Editing a nanobody against an archaeal SH3 domain-containing protein

The target is an SH3 domain-containing protein from Archaea, possibly just one domain of it: MVPLQQVDSGTMALVVAGYEAQYPDPLTMNSGGALKIVKRRNEEWPGWVFCESQSGKRGWVPEKSIKIDGETAVAQQNYVAREVTVMEGEIVRIESVESGWAWVTNMTDATGWVPLKNLKIVE

The starting nanobody, numbered sequentially along its chain, is: EVQLVESGGGLVQPGRSLTLSCAASGSISSIQVFGWYRQAPGKQRELVAAISSKSAMYADSVKGRFTISRDNAKNSIYLQMNSLRPEDTALYYCARLRTTDGGNTYWGQGTQVTVSS

In silico complex, binder last:
Amino acid sequence: MVPLQQVDSGTMALVVAGYEAQYPDPLTMNSGGALKIVKRRNEEWPGWVFCESQSGKRGWVPEKSIKIDGETAVAQQNYVAREVTVMEGEIVRIESVESGWAWVTNMTDATGWVPLKNLKIVE
Amino acid sequence: EVQLVESGGGLVQPGRSLTLSCAASGSISSIQVFGWYRQAPGKQRELVAAISSKSAMYADSVKGRFTISRDNAKNSIYLQMNSLRPEDTALYYCARLRTTDGGNTYWGQGTQVTVSS
Repeated sequence: MVPLQQVDSGTMALVVAGYEAQYPDPLTMNSGGALKIVKRRNEEWPGWVFCESQSGKRGWVPEKSIKIDGETAVAQQNYVAREVTVMEGEIVRIESVESGWAWVTNMTDATGWVPLKNLKIVE
Repeated sequence: EVQLVESGGGLVQPGRSLTLSCAASGSISSIQVFGWYRQAPGKQRELVAAISSKSAMYADSVKGRFTISRDNAKNSIYLQMNSLRPEDTALYYCARLRTTDGGNTYWGQGTQVTVSS
């Protein structure tokens, strides 16, 4: 297993395997907002919690971005669970990394999460 | 080993255009990423544009004015620079970029672009 890489904001990456975005109506949370915990653990993606917002939207959120109290949680920051579809051979700009996922900007300026395993850093 | 040779630089007036060329000594493949970088005196080298087989990315400062392209049959990478400004003055480098799987980034020697009244 390759260790997670430290990635500076603005680093380019090549898409080496395509990824199709899930959750076309993504969960959004604002700091202080209440969430329900739907699934506490993801074996593939440690550090992510599947939650439901007050509006009923579901999505994966970083565990460190929420304060968990039993089956509920309180958002500690603003966050959007939007993913972006990328195709093999595209270049994206990585803006940040969280627990095996990258928040990227693609060539049409769309932003969203993509698994780091689908990307290779280019420099 | 890959050798990259840039050409097409020069002295131009603001508002004018230049096309930079980069000839690669080996075959360029669809999985390779190439870029144009620039370095002004006293500044760090910065990315201007990058291109893969399917997409291109640009620094915000040149978006809408510069276009990167590639011609695999000619083993060449191009940078079309329109609406040139004095702040575009720099030594421009072509590079074949490495990925995290290894390999080396290969750089050309650079071609000077000077934008001046």

Every structure here is a computer model, and every effect on binding is predicted from those models rather than measured.

Our first trial is I51R/T99S. In the binder, Ile51 of CDR2 only grazes target Ile91, while Thr99 of CDR3 rests on target Lys120. The pair is predicted to weaken binding, so we keep the starting design. The variant cannot be placed reliably on the target, and we cannot tell which edit is responsible.

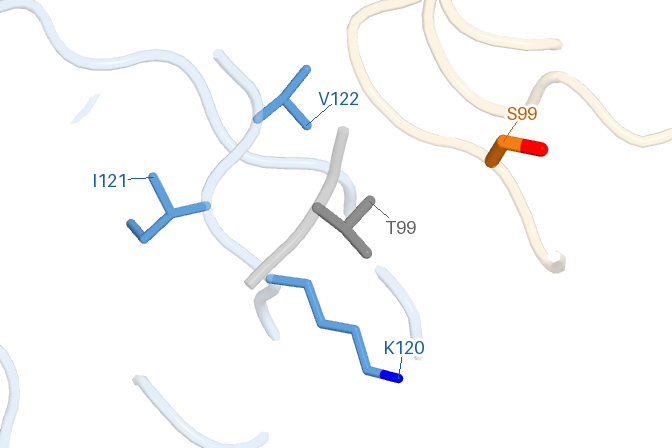
T99S, laid onto the earlier design's pose, with the old side chain in gray, the new one in orange, and target Lys120, Ile121 and Val122 in blue. Only one of the repeated predictions is pictured each time, with dashes for its possible hydrogen bonds; the discussion ignores those that don't recur across predictions.

Trial 2 is M57W/R98Y. Binder Met57, in CDR2, lies across target Ile91, Val92, Arg93 and Asn106. Binder Arg98, in CDR3, holds target Glu123 through a salt bridge and a hydrogen bond between backbones. Predicted affinity falls, and no dependable pose emerges. A bulky indole or the lost positive charge could be the cause.

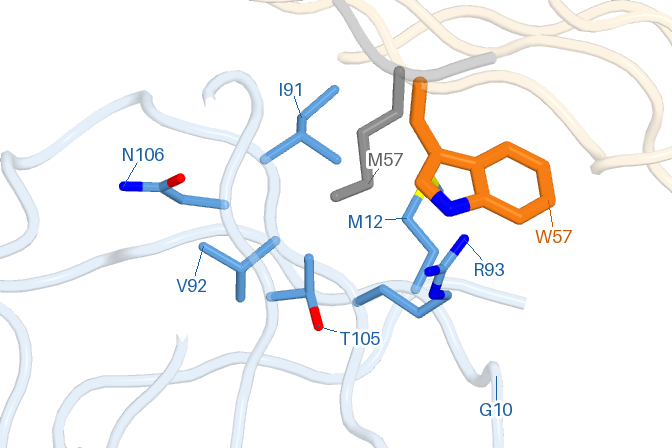
M57W among target Met12, Ile91, Val92, Arg93 and Asn106.

Next comes K54V, in CDR2. The lysine hydrogen-bonds to the backbone of target Glu88 and leans on Gly89 and Glu90. This edit is predicted to strengthen binding, and it gives us a new running best. Valine gives up the hydrogen bond but keeps the packing, and binder Thr99 now reaches target Leu14. That bond seems to be dispensable.

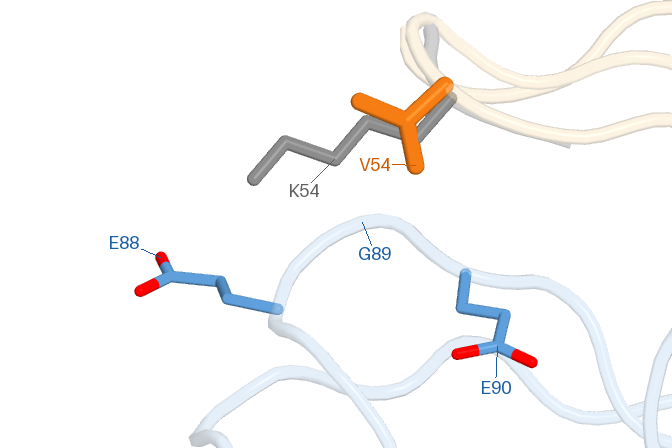
K54V beside target Glu88, Gly89 and Glu90.

Trial 4, I31T, changes a CDR1 residue with no lasting contact with the target. It is predicted to be harmless but brings no gain, so we leave it behind. Threonine also stays clear of the target, which probably explains the result, although binder Val54 slips off target Glu90 and binder Thr99 off target Leu14.

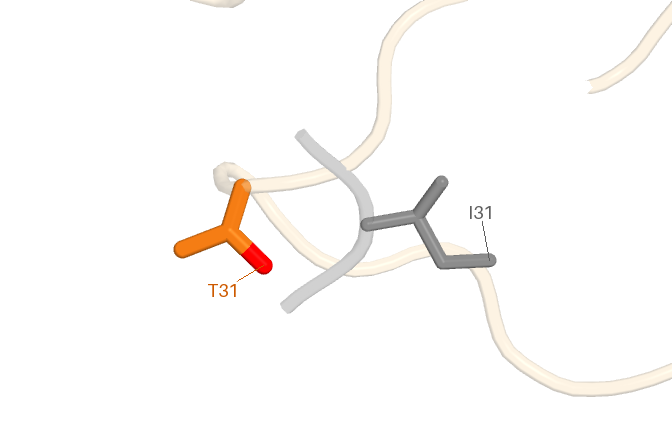
I31T, with no target residue near enough to draw.

In trial 5 we have V54K/T99V. Binder Val54 touches target Gly89 and Glu90, and binder Thr99 touches target Leu14 and Lys120. Predicted affinity rises, making this the running best. The restored lysine meets only Gly89, while Val99 keeps both of threonine's partners. Some packing is lost elsewhere, but target Arg93 gains a hydrogen bond from the backbone of binder Tyr58 and a salt bridge with binder Asp60. Since T99V is now the only difference from the start, it earns the credit. Swapping a hydroxyl for a methyl probably suits the leucine and the hydrocarbon stem of Lys120.

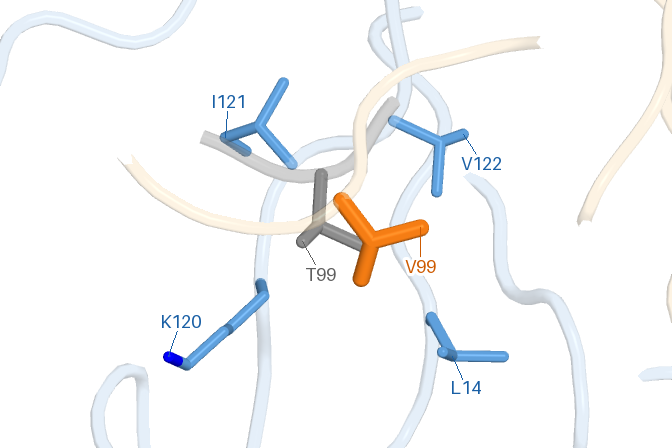
T99V with target Leu14, Lys120, Ile121 and Val122.

Trial 6 is M57K. At this point the methionine contacts target Met12, Ile91, Val92, Arg93 and Asn106. The edit is expected to hurt badly. There is no trustworthy pose to inspect, but a positive charge would plausibly be costly among hydrophobic side chains and near an arginine.

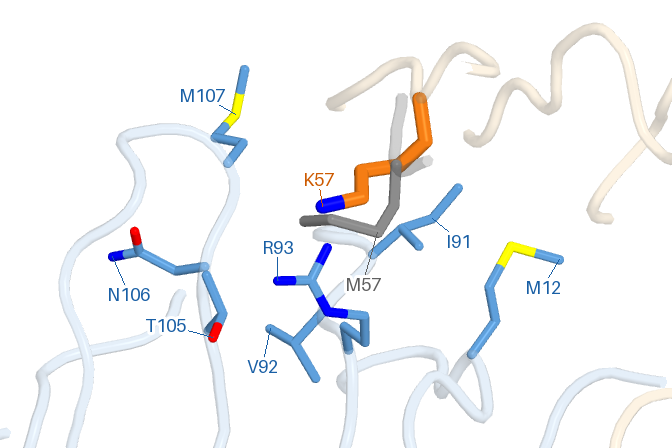
M57K near target Met12, Ile91, Val92 and Arg93.

Now consider L97I, in CDR3, where the leucine sits against target Val122 and Glu123. Predicted affinity falls sharply, and the binder's placement becomes uncertain. The two side chains are isomers, so shape is the likely issue: isoleucine branches right next to the backbone.

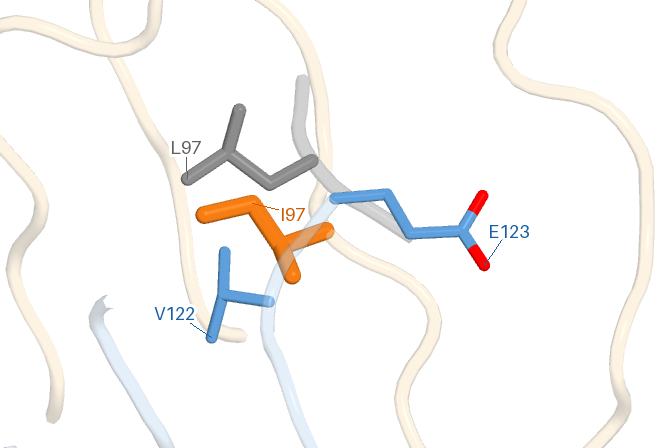
L97I next to target Val122 and Glu123.

Trial 8 is S55W. This CDR2 serine hydrogen-bonds to the backbone of target Ile91 and touches target Met107. The change is predicted to be very harmful. Tryptophan spreads over target Met87, Gly89, Glu90 and Met107, but the hydrogen bond goes, as does the one from binder Tyr58 to target Arg93. Broader packing apparently cannot replace a close polar fit along this strand.

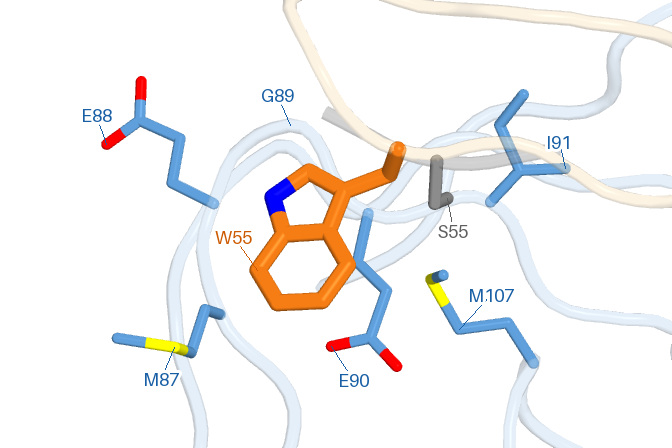
S55W with target Met87, Gly89, Glu90, Ile91 and Met107.

Trial 9, S55I, replaces the same serine, with its bond to target Ile91 and its contact with Met107. Binding is predicted to weaken greatly. The modelling settles on no clear arrangement, though we know that isoleucine has no hydroxyl to offer the strand.

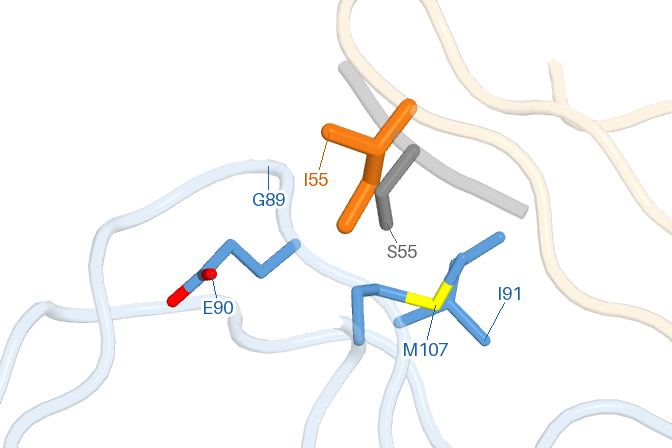
S55I near target Gly89, Glu90, Ile91 and Met107.

With M57V, we return to the methionine spanning target Met12, Ile91, Val92, Arg93 and Asn106. Here predicted affinity falls steeply. Valine keeps Met12 and Ile91 and picks up target Met107, but loses the others, and binder Tyr58 lets go of Arg93. It is probably too short to fill the site.

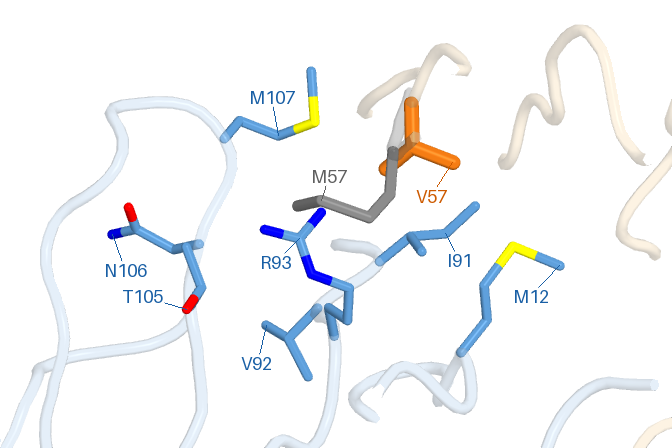
M57V among target Met12, Ile91, Val92, Asn106 and Met107.

Trial 11 is K54Y/L97T. Binder Lys54 rests on target Gly89, and binder Leu97 on target Val122 and Glu123. Together the edits are expected to hurt a great deal, and they leave no reliable model of the complex. L97I makes us suspect the loss of leucine, but the tyrosine may contribute.

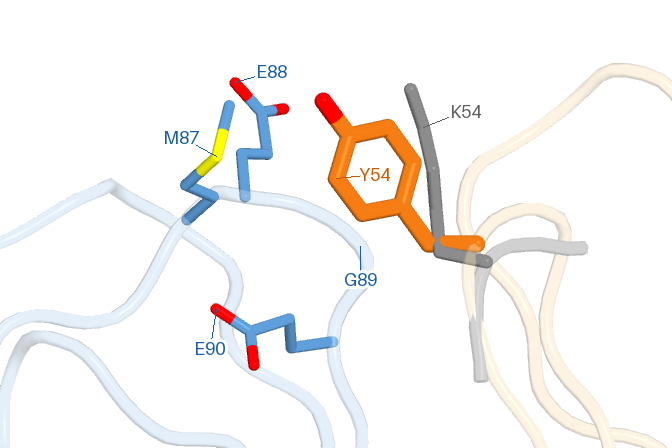
K54Y beside target Met87, Glu88, Gly89 and Glu90.

Trial 12 is S55T, at the serine that bonds to target Ile91 and touches Met107. Predicted affinity holds about level, and serine stays in the running best. Threonine preserves both interactions and also meets target Glu90. Since it branches as isoleucine does, the comparison suggests that a small side chain with a hydroxyl is what counts.

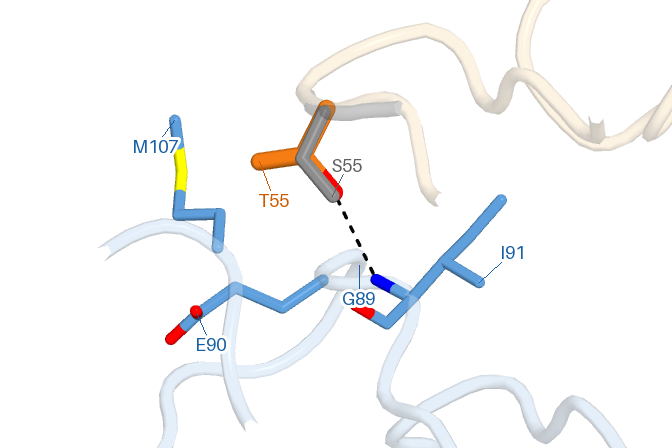
S55T with target Glu90, Ile91 and Met107.

Next is S52R/Y58I, both in CDR2. Binder Ser52 hydrogen-bonds to the backbone of target Gly89 and lies against Ile91, while the backbone of binder Tyr58 bonds to target Arg93. The combination is predicted to weaken binding severely. Ile58 retains the backbone bond, whereas Arg52 lies on target Leu14 and Ile91 with no bond to Gly89, and binder Val33 loses Leu14. Crowding by arginine is plausible, although neither edit is tested alone.

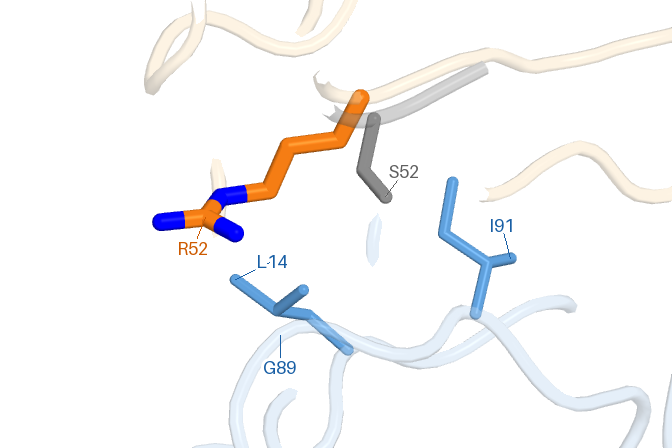
S52R near target Leu14, Gly89 and Ile91.

Trial 14 is Q32H/V99T. Binder Gln32, in CDR1, has no persistent partner, and binder Val99 touches target Leu14 and Lys120. This pair is predicted to be harmful. His32 finds no partner either, Thr99 loses Leu14, and target Arg93 loses its links to binder Tyr58 and Asp60. That fits a preference for valine at 99, though histidine may play a part.

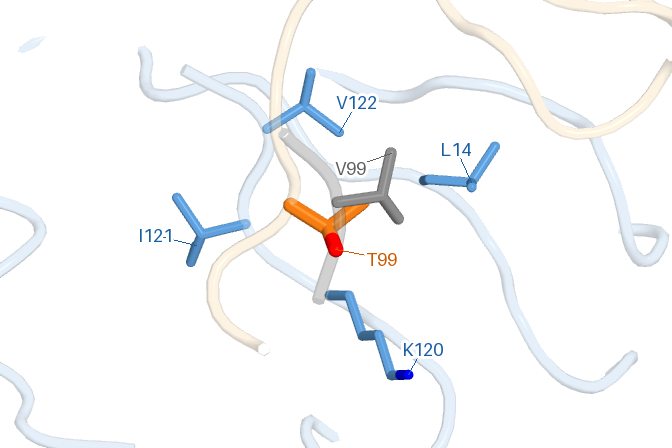
V99T with target Leu14, Lys120, Ile121 and Val122.

Trial 15, M57Q, changes the methionine lying over target Met12, Ile91, Val92, Arg93 and Asn106. The edit is expected to help, and it joins the running best. Glutamine still covers Met12, Ile91 and Val92, and adds hydrogen bonds to the target backbone at Ile91, Thr105 and Asn106. It probably succeeds by combining methionine's reach with a neutral amide, where valine is short and lysine is charged.

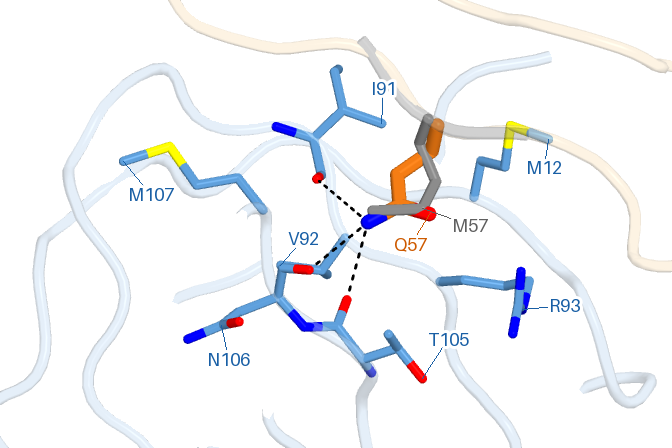
M57Q among target Met12, Ile91, Val92, Thr105 and Asn106.

Trial 16 repeats S55W with binder Gln57 in place. The serine now touches target Glu90 and Met107 and still bonds to Ile91. Predicted affinity falls a long way. The ring covers the same patch as before and again lacks the hydrogen bond, while Gln57 loses target Val92. The new neighbor does not seem to make room for it.

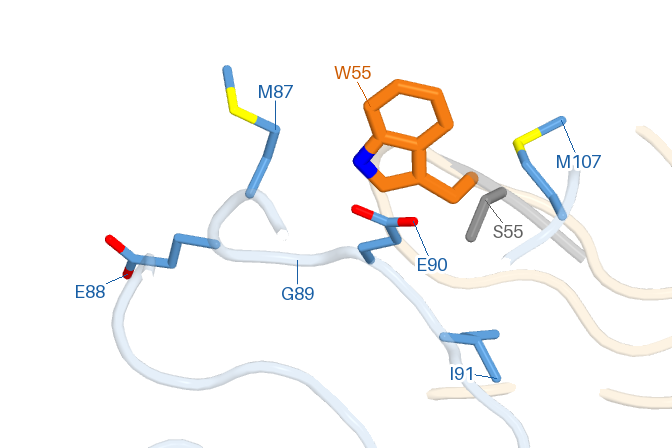
S55W beside target Met87, Gly89, Glu90, Ile91 and Met107.

Now take V33I/R98W. Binder Val33, in CDR1, contacts target Leu14 and Ile91, and binder Arg98 has its salt bridge and backbone bond with target Glu123. These edits are predicted to be strongly harmful. Ile33 keeps only Leu14, Trp98 merely brushes the end of the target chain, and binder Thr100 loses its backbone pairing with target Ile121. CDR3 appears to loosen, but we cannot divide the blame between the edits.

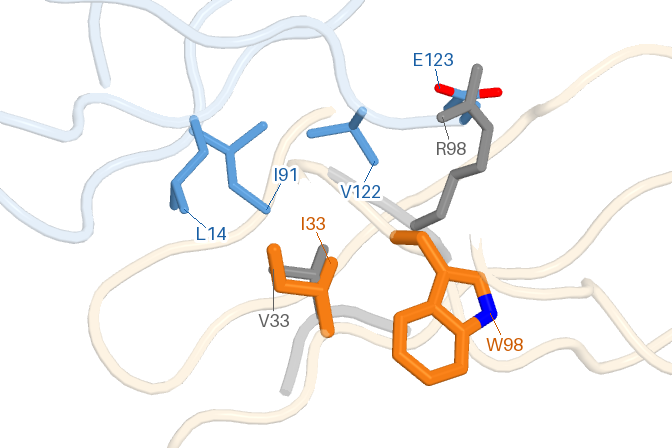
V33I/R98W with target Leu14, Ile91, Val122 and Glu123.

Trial 18 is S55M/Y58K. The serine bonds to target Ile91 and touches Glu90 and Met107, and the tyrosine's backbone bonds to target Arg93. The pair is expected to hurt. Binder Lys58 keeps its backbone bond, and binder Met55 keeps the packing but not the bond to Ile91. That loss echoes the tryptophan trials and may be the reason, although the lysine could also matter.

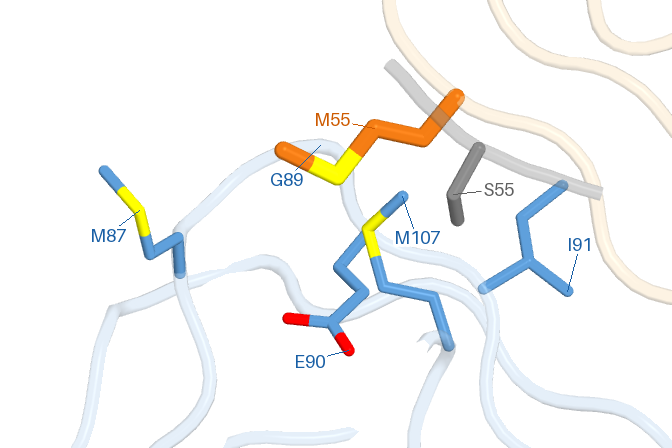
S55M near target Glu90, Ile91 and Met107.

In trial 19, K54I replaces a lysine that touches only target Gly89. Binding is predicted to weaken, so lysine stays. Isoleucine contacts target Gly89 and Glu90, just as valine does in trial 3, so the contacts do not explain the difference.

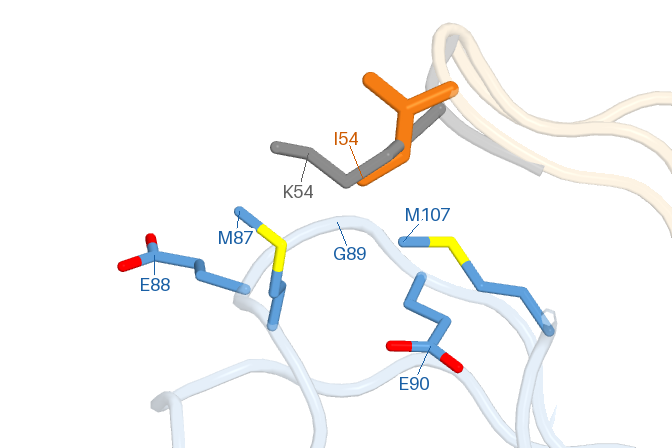
K54I beside target Glu88, Gly89 and Glu90.

The best design overall comes from trial 15 and carries M57Q/T99V. Its predicted binding is far stronger than that of the start, with moderate confidence in the modelled interface. Its sequence is: EVQLVESGGGLVQPGRSLTLSCAASGSISSIQVFGWYRQAPGKQRELVAAISSKSAQYADSVKGRFTISRDNAKNSIYLQMNSLRPEDTALYYCARLRVTDGGNTYWGQGTQVTVSS

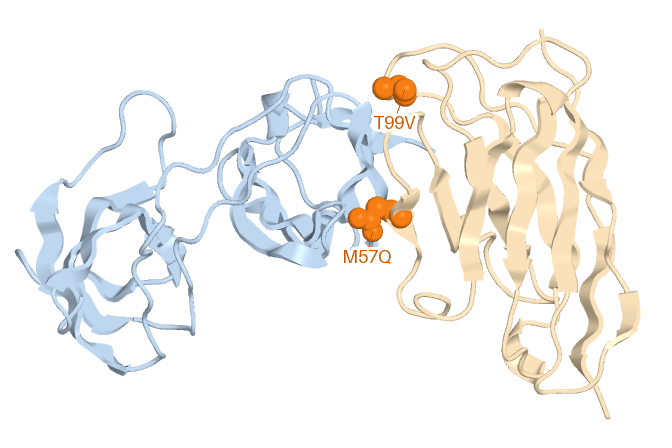
The whole final complex, with the target in pale blue, the binder in pale orange, and the M57Q/T99V side chains as orange spheres.

So what does this target want from a binder? The predictions favor a CDR2 that hydrogen-bonds to the target's backbone. That means serine at binder position 52, serine or threonine at 55, and the long, neutral glutamine at 57. In CDR3 they favor hydrophobic valine at 99, against target Leu14 and Lys120, and keeping binder Leu97 and Arg98 at the end of the target chain. The evidence for positions 52 and 98 comes only from paired edits, and position 54 gives no simple rule.

The predictions argue against larger hydrophobic residues at binder position 55, a short or positively charged side chain at 57, and branching next to the backbone at 97. They favor keeping the hydrogen bonds along the target strand around Ile91 over covering more of its surface.